Designing a minibinder against SirA

The target is the sporulation inhibitor of replication protein SirA from Coprobacillaceae: MKYVIYRYRDELSNLIHKYPCVIDVFRSIKPDNVYHERQLQQIFADNENINNLIYQNLSLRKGYKRSGNKHYFINELTNEKICCIVNHYYITILSKDKYNIFFDILYQISQSYVIMSKQV

The starting design is an 81-residue minibinder: MEEEEIEEESDIEEFIKYFISFTKKMGKVFKEIRKELLKESSEEGNEEEIKKANKEVSELIKILLRILADNVVQIFSYFLQ

Here is the predicted structure of the unmutated complex.
């Protein structure tokens, strides 16, 4: 499954918790569409420090590897392979489900992360 | 099972569809927020909480209107080139 995750800017995040219907306004945003680039900046927080935070949490874990903005983890007990790609305004996680180490780390960093799309 | 996105649609065509959806959903959002504000007004006699809620809604409306304006500018720019 492919999960696309965004973190709302702080000024929006508090309002979205109170008025969650606001999320529906942004549901059709495509992160690779050139016309959405300005809107990604206005709606979502950037991921400037997220690569380092992921690395700091996982660098000593067996089965973890990093290549630039791409993070890989294999669970030695289950052989489950997970990929996390950190783009400037969104994060892609390739995993079986959302109950994994990368989602745990993202929710530790911020409760404002939202899964905007998933693909089977 | 046939939910594959049509990837041959141009970026501007996809963006125009998004803009139409955004505009329609803004109306729904404003109605739902108004309902929540009215509910808070009737349940609480705390003027401070009502004032805070009105300020928060005003900020949300400003953000949504700014995004709407940017959508219009991008569409006009495409057709004026």
């Amino acid at each position: 499954m492919k999960y696309v995750i965004y973190r709302y800017r702080d000024e929006l995040s508090n309002l979205i918790h109170k008025y969650p219907c606001v999320i529906d306004v942004f549901r059709s945003i495509k992160p690779d569409n050139v016309y959405h680039e300005r809107q990604l900046q206005q709606i979502f927080a950037d991921n400037e420090n997220i690569n380092n935070l992921i690395y700091q949490n996982l660098s000593l874990r067996k089965g973890y590897k990093r290549s630039g903005n791409k993070h890989y983890f294999i669970n030695e007990l289950t052989n489950e392979k997970i990929c996390c790609i950190v783009n400037h305004y969104y994060i892609t996680i390739l995993s079986k489900d959302k109950y994994n180490i990368f989602f745990d780390i993202l929710y530790q960093i911020s409760q404002s992360y939202v899964i905007m799309s998933k693909q089977v | 099972m046939e939910e594959e996105e049509i990837e041959e649609e141009s970026d501007i065509e996809e963006f125009i569809k998004y803009f139409i959806s955004f505009t329609k959903k803004m109306g729904k959002v404003f109605k739902e927020i108004r309902k929540e504000l009215l509910k808070e007004s009737s349940e609480e006699g705390n003027e401070e909480e009502i004032k805070k809620a009105n300020k928060e809604v005003s900020e949300l409306i400003k953000i949504l209107l700014r995004i709407l304006a940017d959508n219009v500018v991008q569409i006009f720019s495409y057709f004026l080139q």

Two binder helices cover the site. The first runs past the target's Y35, K30, V25, C21 and Y19, and the second returns past its K18, L15, L12, Q39 and Q42. Mutations always refer to the binder. Nothing here was measured: every structure and outcome is a prediction.

What does I6E+D11E+I12L+Y18I do to the starting design? It is predicted to be strongly deleterious. The model no longer places the binder reliably, so no new contacts can be read. Originally, binder D11 and I12 touch the target's Y35, while binder Y18 reaches the target's S28, I29, H36 and Q39. Disturbing this cluster may be the cause, but no single mutation can be blamed.

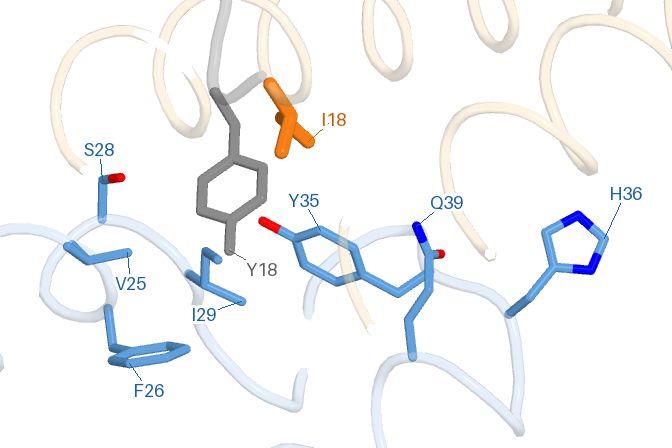
Y18I is shown with target V25, F26, S28, I29, Y35, H36 and Q39, with the old side chain gray, the new one orange and target residues blue. These views use one predicted model apiece and draw its polar contacts as dashes; only those that persist from model to model count as bonds in the text.

How does E32D+E56R compare with the start? It is predicted to be neutral. The shorter aspartate only grazes the target's C21. Arginine 56 replaces a salt bridge to the target's K18 with a nearby like charge, but also leans against its L15, which may compensate. The start remains the running best.

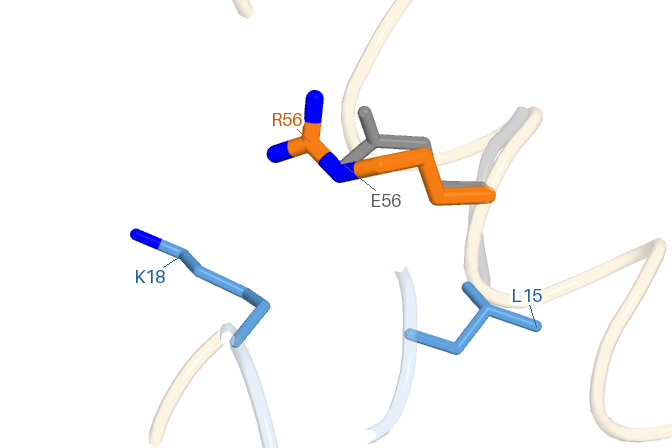
E56R is shown with target L15 and K18.

And E14Q+D70N, which removes two negative charges? It scores about level with the start and is not kept. Glutamine 14 gives up a salt bridge to the target's K30 and a hydrogen bond to its N33, while asparagine 70 preserves the hydrogen bond to its Q42. Neither charge seems essential.

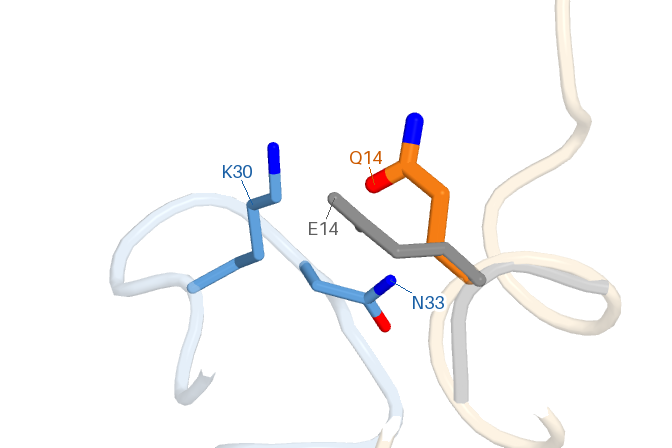
E14Q is shown with target K30 and N33.

What happens with E36Q+D70L? This design is predicted to bind more tightly and becomes the running best. Glutamine 36 touches the target's K18 as well as its Y19. Leucine 70 trades the hydrogen bond to target Q42 for contact with target Y35, R38 and Q39, whose ring and carbon stems plausibly suit a nonpolar neighbor. Binder Y18 also gains hydrogen bonds to the target backbone at S28 and K30. The two mutations share the credit.

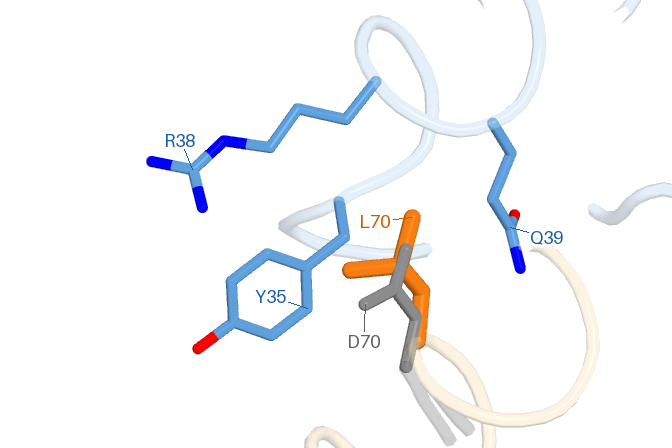
D70L is shown with target Y35, R38 and Q39, the old binder superposed on the new pose.

How do the aromatic rings of Q36W+Q74F fare? They score far below the running best. Tryptophan 36 keeps the target's Y19 but loses its K18, and phenylalanine 74 keeps the target's Y35 but loses its N33. Binder Y18 also loses its bonds to the target backbone. The bulky rings may shift the binder without finding new partners.

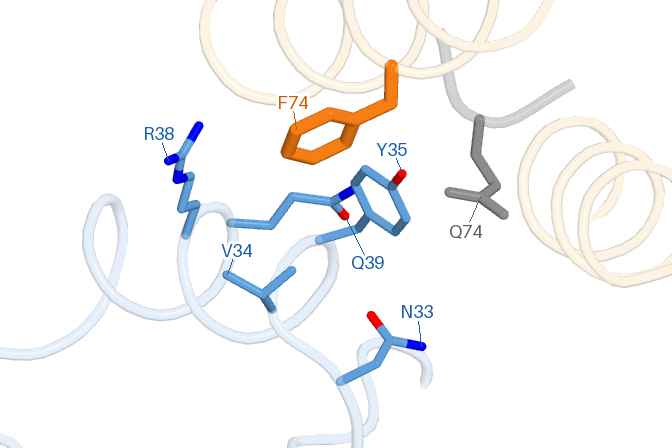
Q74F is shown with target N33, V34, Y35, R38 and Q39.

What about Y18I+Q74N? The pair is expected to hurt. Isoleucine 18 touches the target's K30 and H36, but cannot make tyrosine's hydrogen bonds to the target backbone and loses contact with target S28. Asparagine 74 exchanges glutamine's contacts with target N33 and Y35 for a hydrogen bond to the Y35 backbone. This design alone cannot separate the two effects.

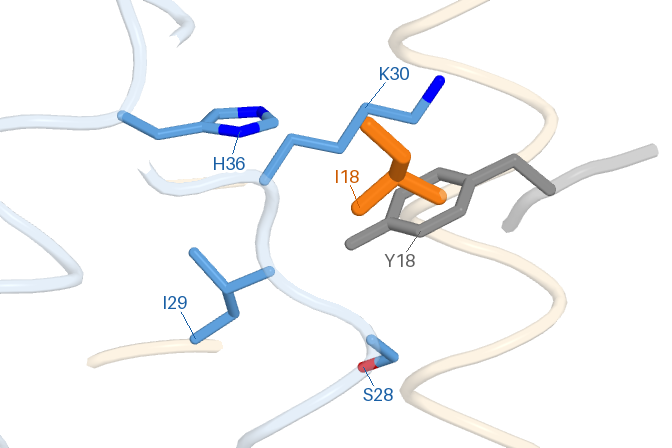
Y18I is shown with target S28, I29, K30 and H36.

Where does E14A+K28F+I67R lead? By the model, it is much less likely to bind, and no dependable pose emerges. Binder E14 and K28 only brush the target beforehand, whereas I67 sits among the target's F26, I29, Q39, Q42 and I43. Putting a long, charged arginine into that largely nonpolar setting is the likeliest cause, although it is not tested alone.

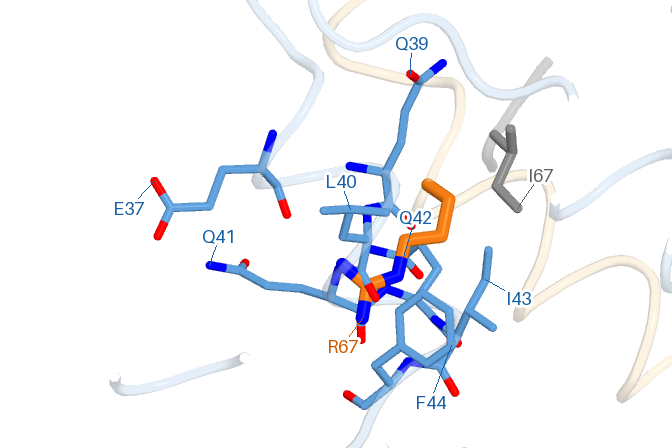
I67R is shown with target E37, Q39, L40, Q41, Q42, I43 and F44, the variant superposed on the earlier design's pose.

What is the effect of F15V+R66Q? It is predicted to be neutral, so the running best stands. Binder F15 only skims the target's N33 at this stage, and valine makes no lasting contact. Glutamine 66 retains just a trace of arginine's contact with target Q42. Neither original side chain appears to contribute much in this pose.

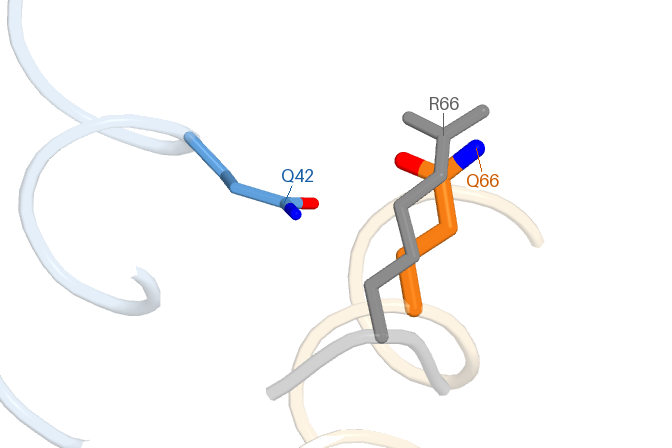
R66Q is shown with target Q42.

How does F15G+E32Q+Q36M turn out? It is predicted to bind more weakly. Glutamine 32 still meets the target's C21, but methionine 36 touches only its Y19, and binder E40 loses a salt bridge to target K18. Glycine 15 makes no steady contact, much like valine before it. Glycine also tends to destabilize helices, which could add to the cost.

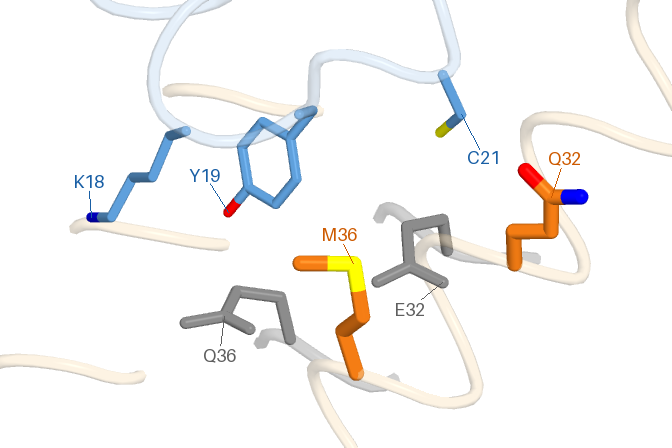
Q36M and E32Q are shown with target K18, Y19 and C21.

What follows from I33V+Q74R? This design scores below the running best. The smaller valine still reaches the target's Y19. Arginine 74 keeps the target's Y35 and hydrogen bonds to its H36, but leaves its N33, and binder Y18 loses its backbone partners. A new hydrogen bond may be worth little if neighboring contacts are displaced.

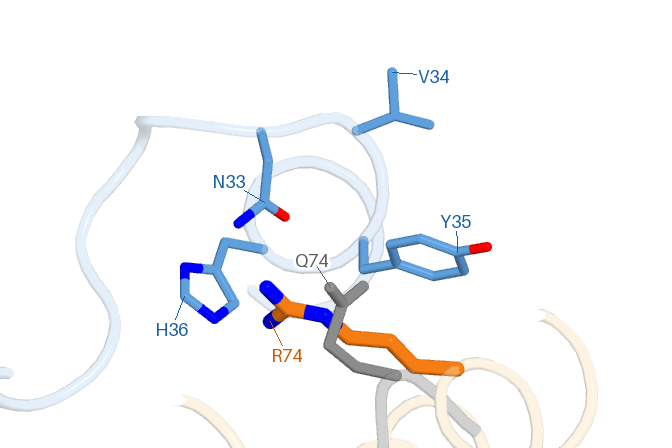
Q74R is shown with target N33, V34, Y35 and H36.

What does the model make of D11E+E59F+Q74N? It is predicted to be beneficial, and all three mutations are carried forward. Position 11 stays clear of the target with either acid. Binder E59 had no steady partner, but phenylalanine lies against the target's E11, L12 and L15, plausibly burying the two leucines. Asparagine 74 touches target N33 and hydrogen bonds to the backbone of target V34. Its presence here suggests that Y18I caused the earlier decline of Y18I+Q74N, though the backgrounds differ.

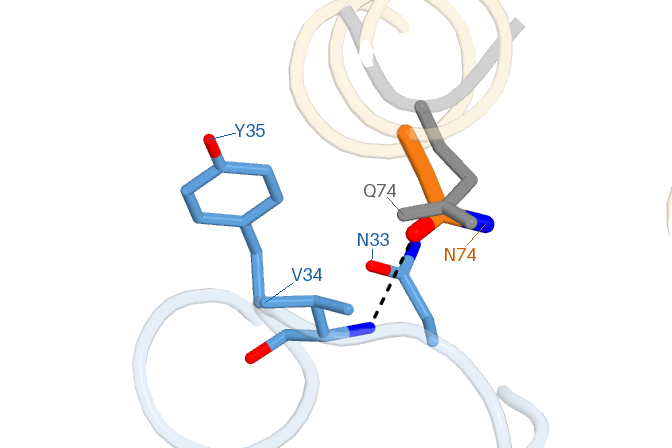
Q74N is shown with target N33, V34 and Y35.

How does M26V+N71Y+S77E+Y78I compare? It is more likely to bind, by the model, and becomes the running best. Position 26 still only brushes the target's V25. Tyrosine 71 replaces asparagine's hydrogen bonds to target N33 and Q39 with one to target H36, and rests its ring against H36 and Q39. Two previously idle positions join in: binder E77 forms a salt bridge with target R38, and binder I78 meets target Y35. Any of these additions could contribute.

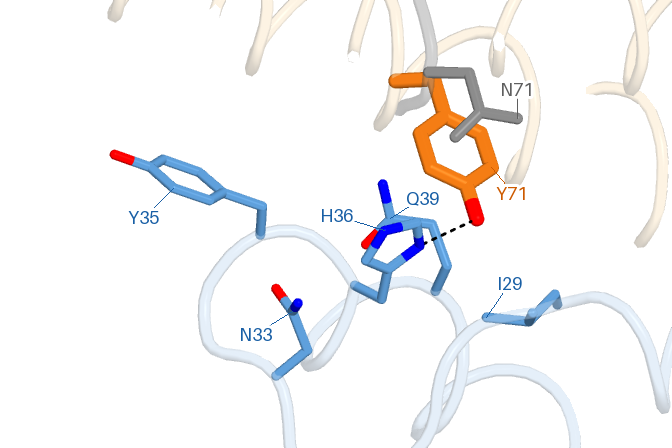
N71Y is shown with target I29, N33, Y35, H36 and Q39.

What changes with the conservative pair Y18F+R66K? The predicted effect is neutral, and it is not kept. Lysine 66 hydrogen bonds to the target's Q42 just as arginine does. Phenylalanine 18 loses the hydrogen bond to the backbone of target S28, yet still contacts S28 and H36. Set beside the isoleucine designs, this suggests that the ring matters more than the hydroxyl.

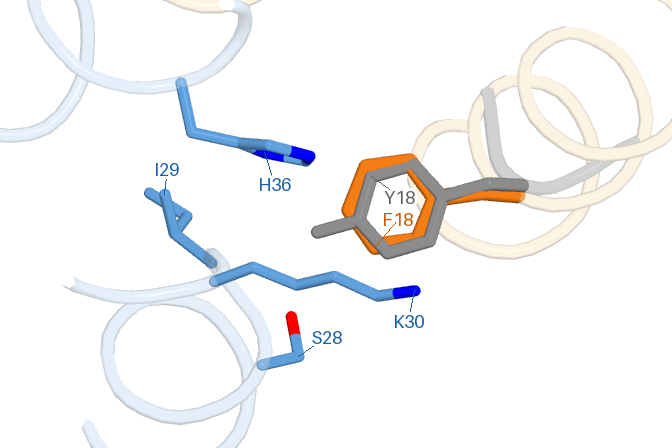
Y18F is shown with target S28, I29, K30 and H36.

And V26L+Y71V+E77Y? This set is predicted to be deleterious. Leucine 26 makes fuller contact with the target's V25, but valine 71 loses the bond to target H36 and hardly reaches target N33 and Q39. Tyrosine 77 swaps the salt bridge with target R38 for contact with target V34. Those losses apparently outweigh the added nonpolar contact.

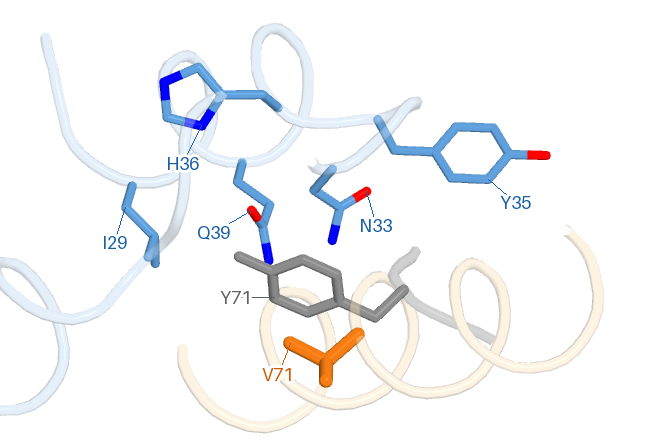
Y71V is shown with target I29, N33, Y35, H36 and Q39.

What comes of V29N+A53V+I63V? It is expected to hurt considerably. Binder V29 nestles among the target's C21, V22 and V25. Asparagine hydrogen bonds to the C21 backbone but loses V22, and places a polar amide in a greasy patch. Valine 63 touches target F26 instead of L12, while position 53 remains marginal. The polar mismatch is a plausible cause, though not an isolated one.

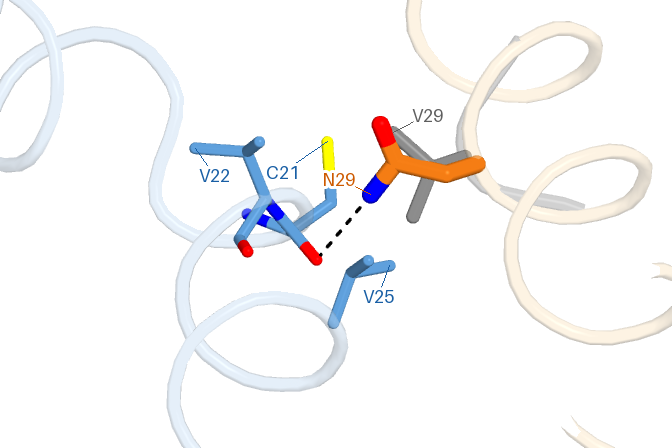
V29N is shown with target C21, V22 and V25.

How does the model judge F22L+V29A? It is predicted to bind much more weakly. Binder F22 rests against the target's V25 and I29, whereas leucine makes only glancing contacts. Alanine 29 loses target V22 and scarcely reaches C21 and V25. Both replacements are nonpolar, so hydrophobicity alone seems insufficient: the side chains must also fill the space.

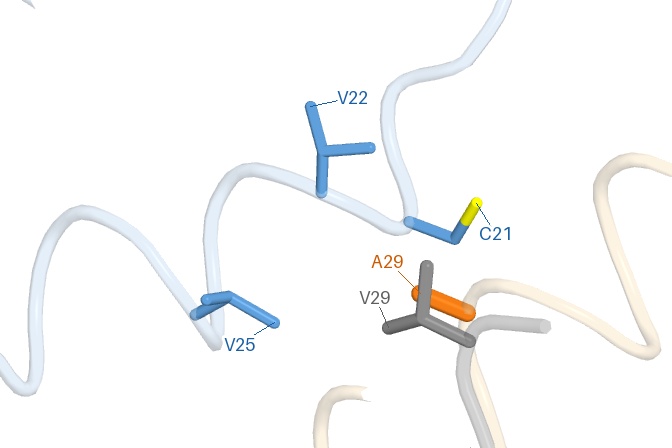
V29A is shown with target C21, V22 and V25.

The best design overall combines E36Q+D70L, D11E+E59F+Q74N and M26V+N71Y+S77E+Y78I. It scores far above the start, and its interface is predicted with confidence.

Its sequence is: MEEEEIEEESEIEEFIKYFISFTKKVGKVFKEIRKQLLKESSEEGNEEEIKKANKEVSFLIKILLRILALYVVNIFEIFLQ

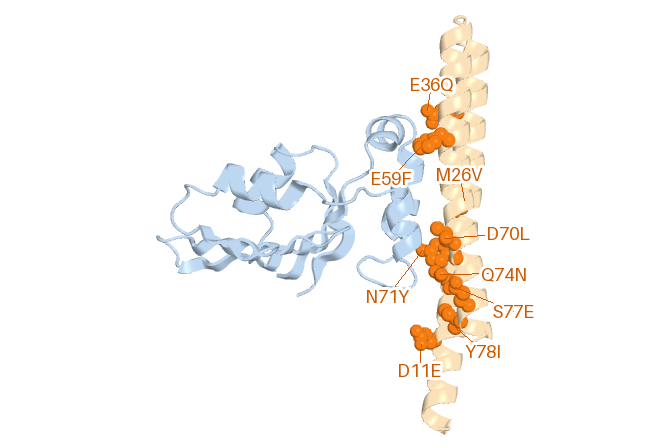
The whole final complex is shown with the target pale blue, the binder pale orange and side chains that differ from the start as orange spheres.

The predictions favor a well-filled nonpolar center, bearing in mind that every mutation was tested in company. Binder F22 and V29 cover the target's C21, V22, V25 and I29. Binder F59, L60 and I63 cover its L12 and L15, while binder I67 and L70 lie around its Q39 and Q42. Binder position 18 appears to want an aromatic ring, either tyrosine or phenylalanine, beside the target's H36.

Around that center, the model favors side chains matched to their partners: binder Q36 by the target's K18 and Y19, binder Y71 against its H36, a compact N74 bonding to its loop backbone, binder E77 opposite its R38, and binder I78 on its Y35. Binder positions 14, 32, 56 and 66 seem more forgiving. The predictions argue against a positive charge at 67, a polar or smaller residue at 29, smaller side chains at 18, 22 and 71, glycine at 15, and bulky replacements at 36 and 74.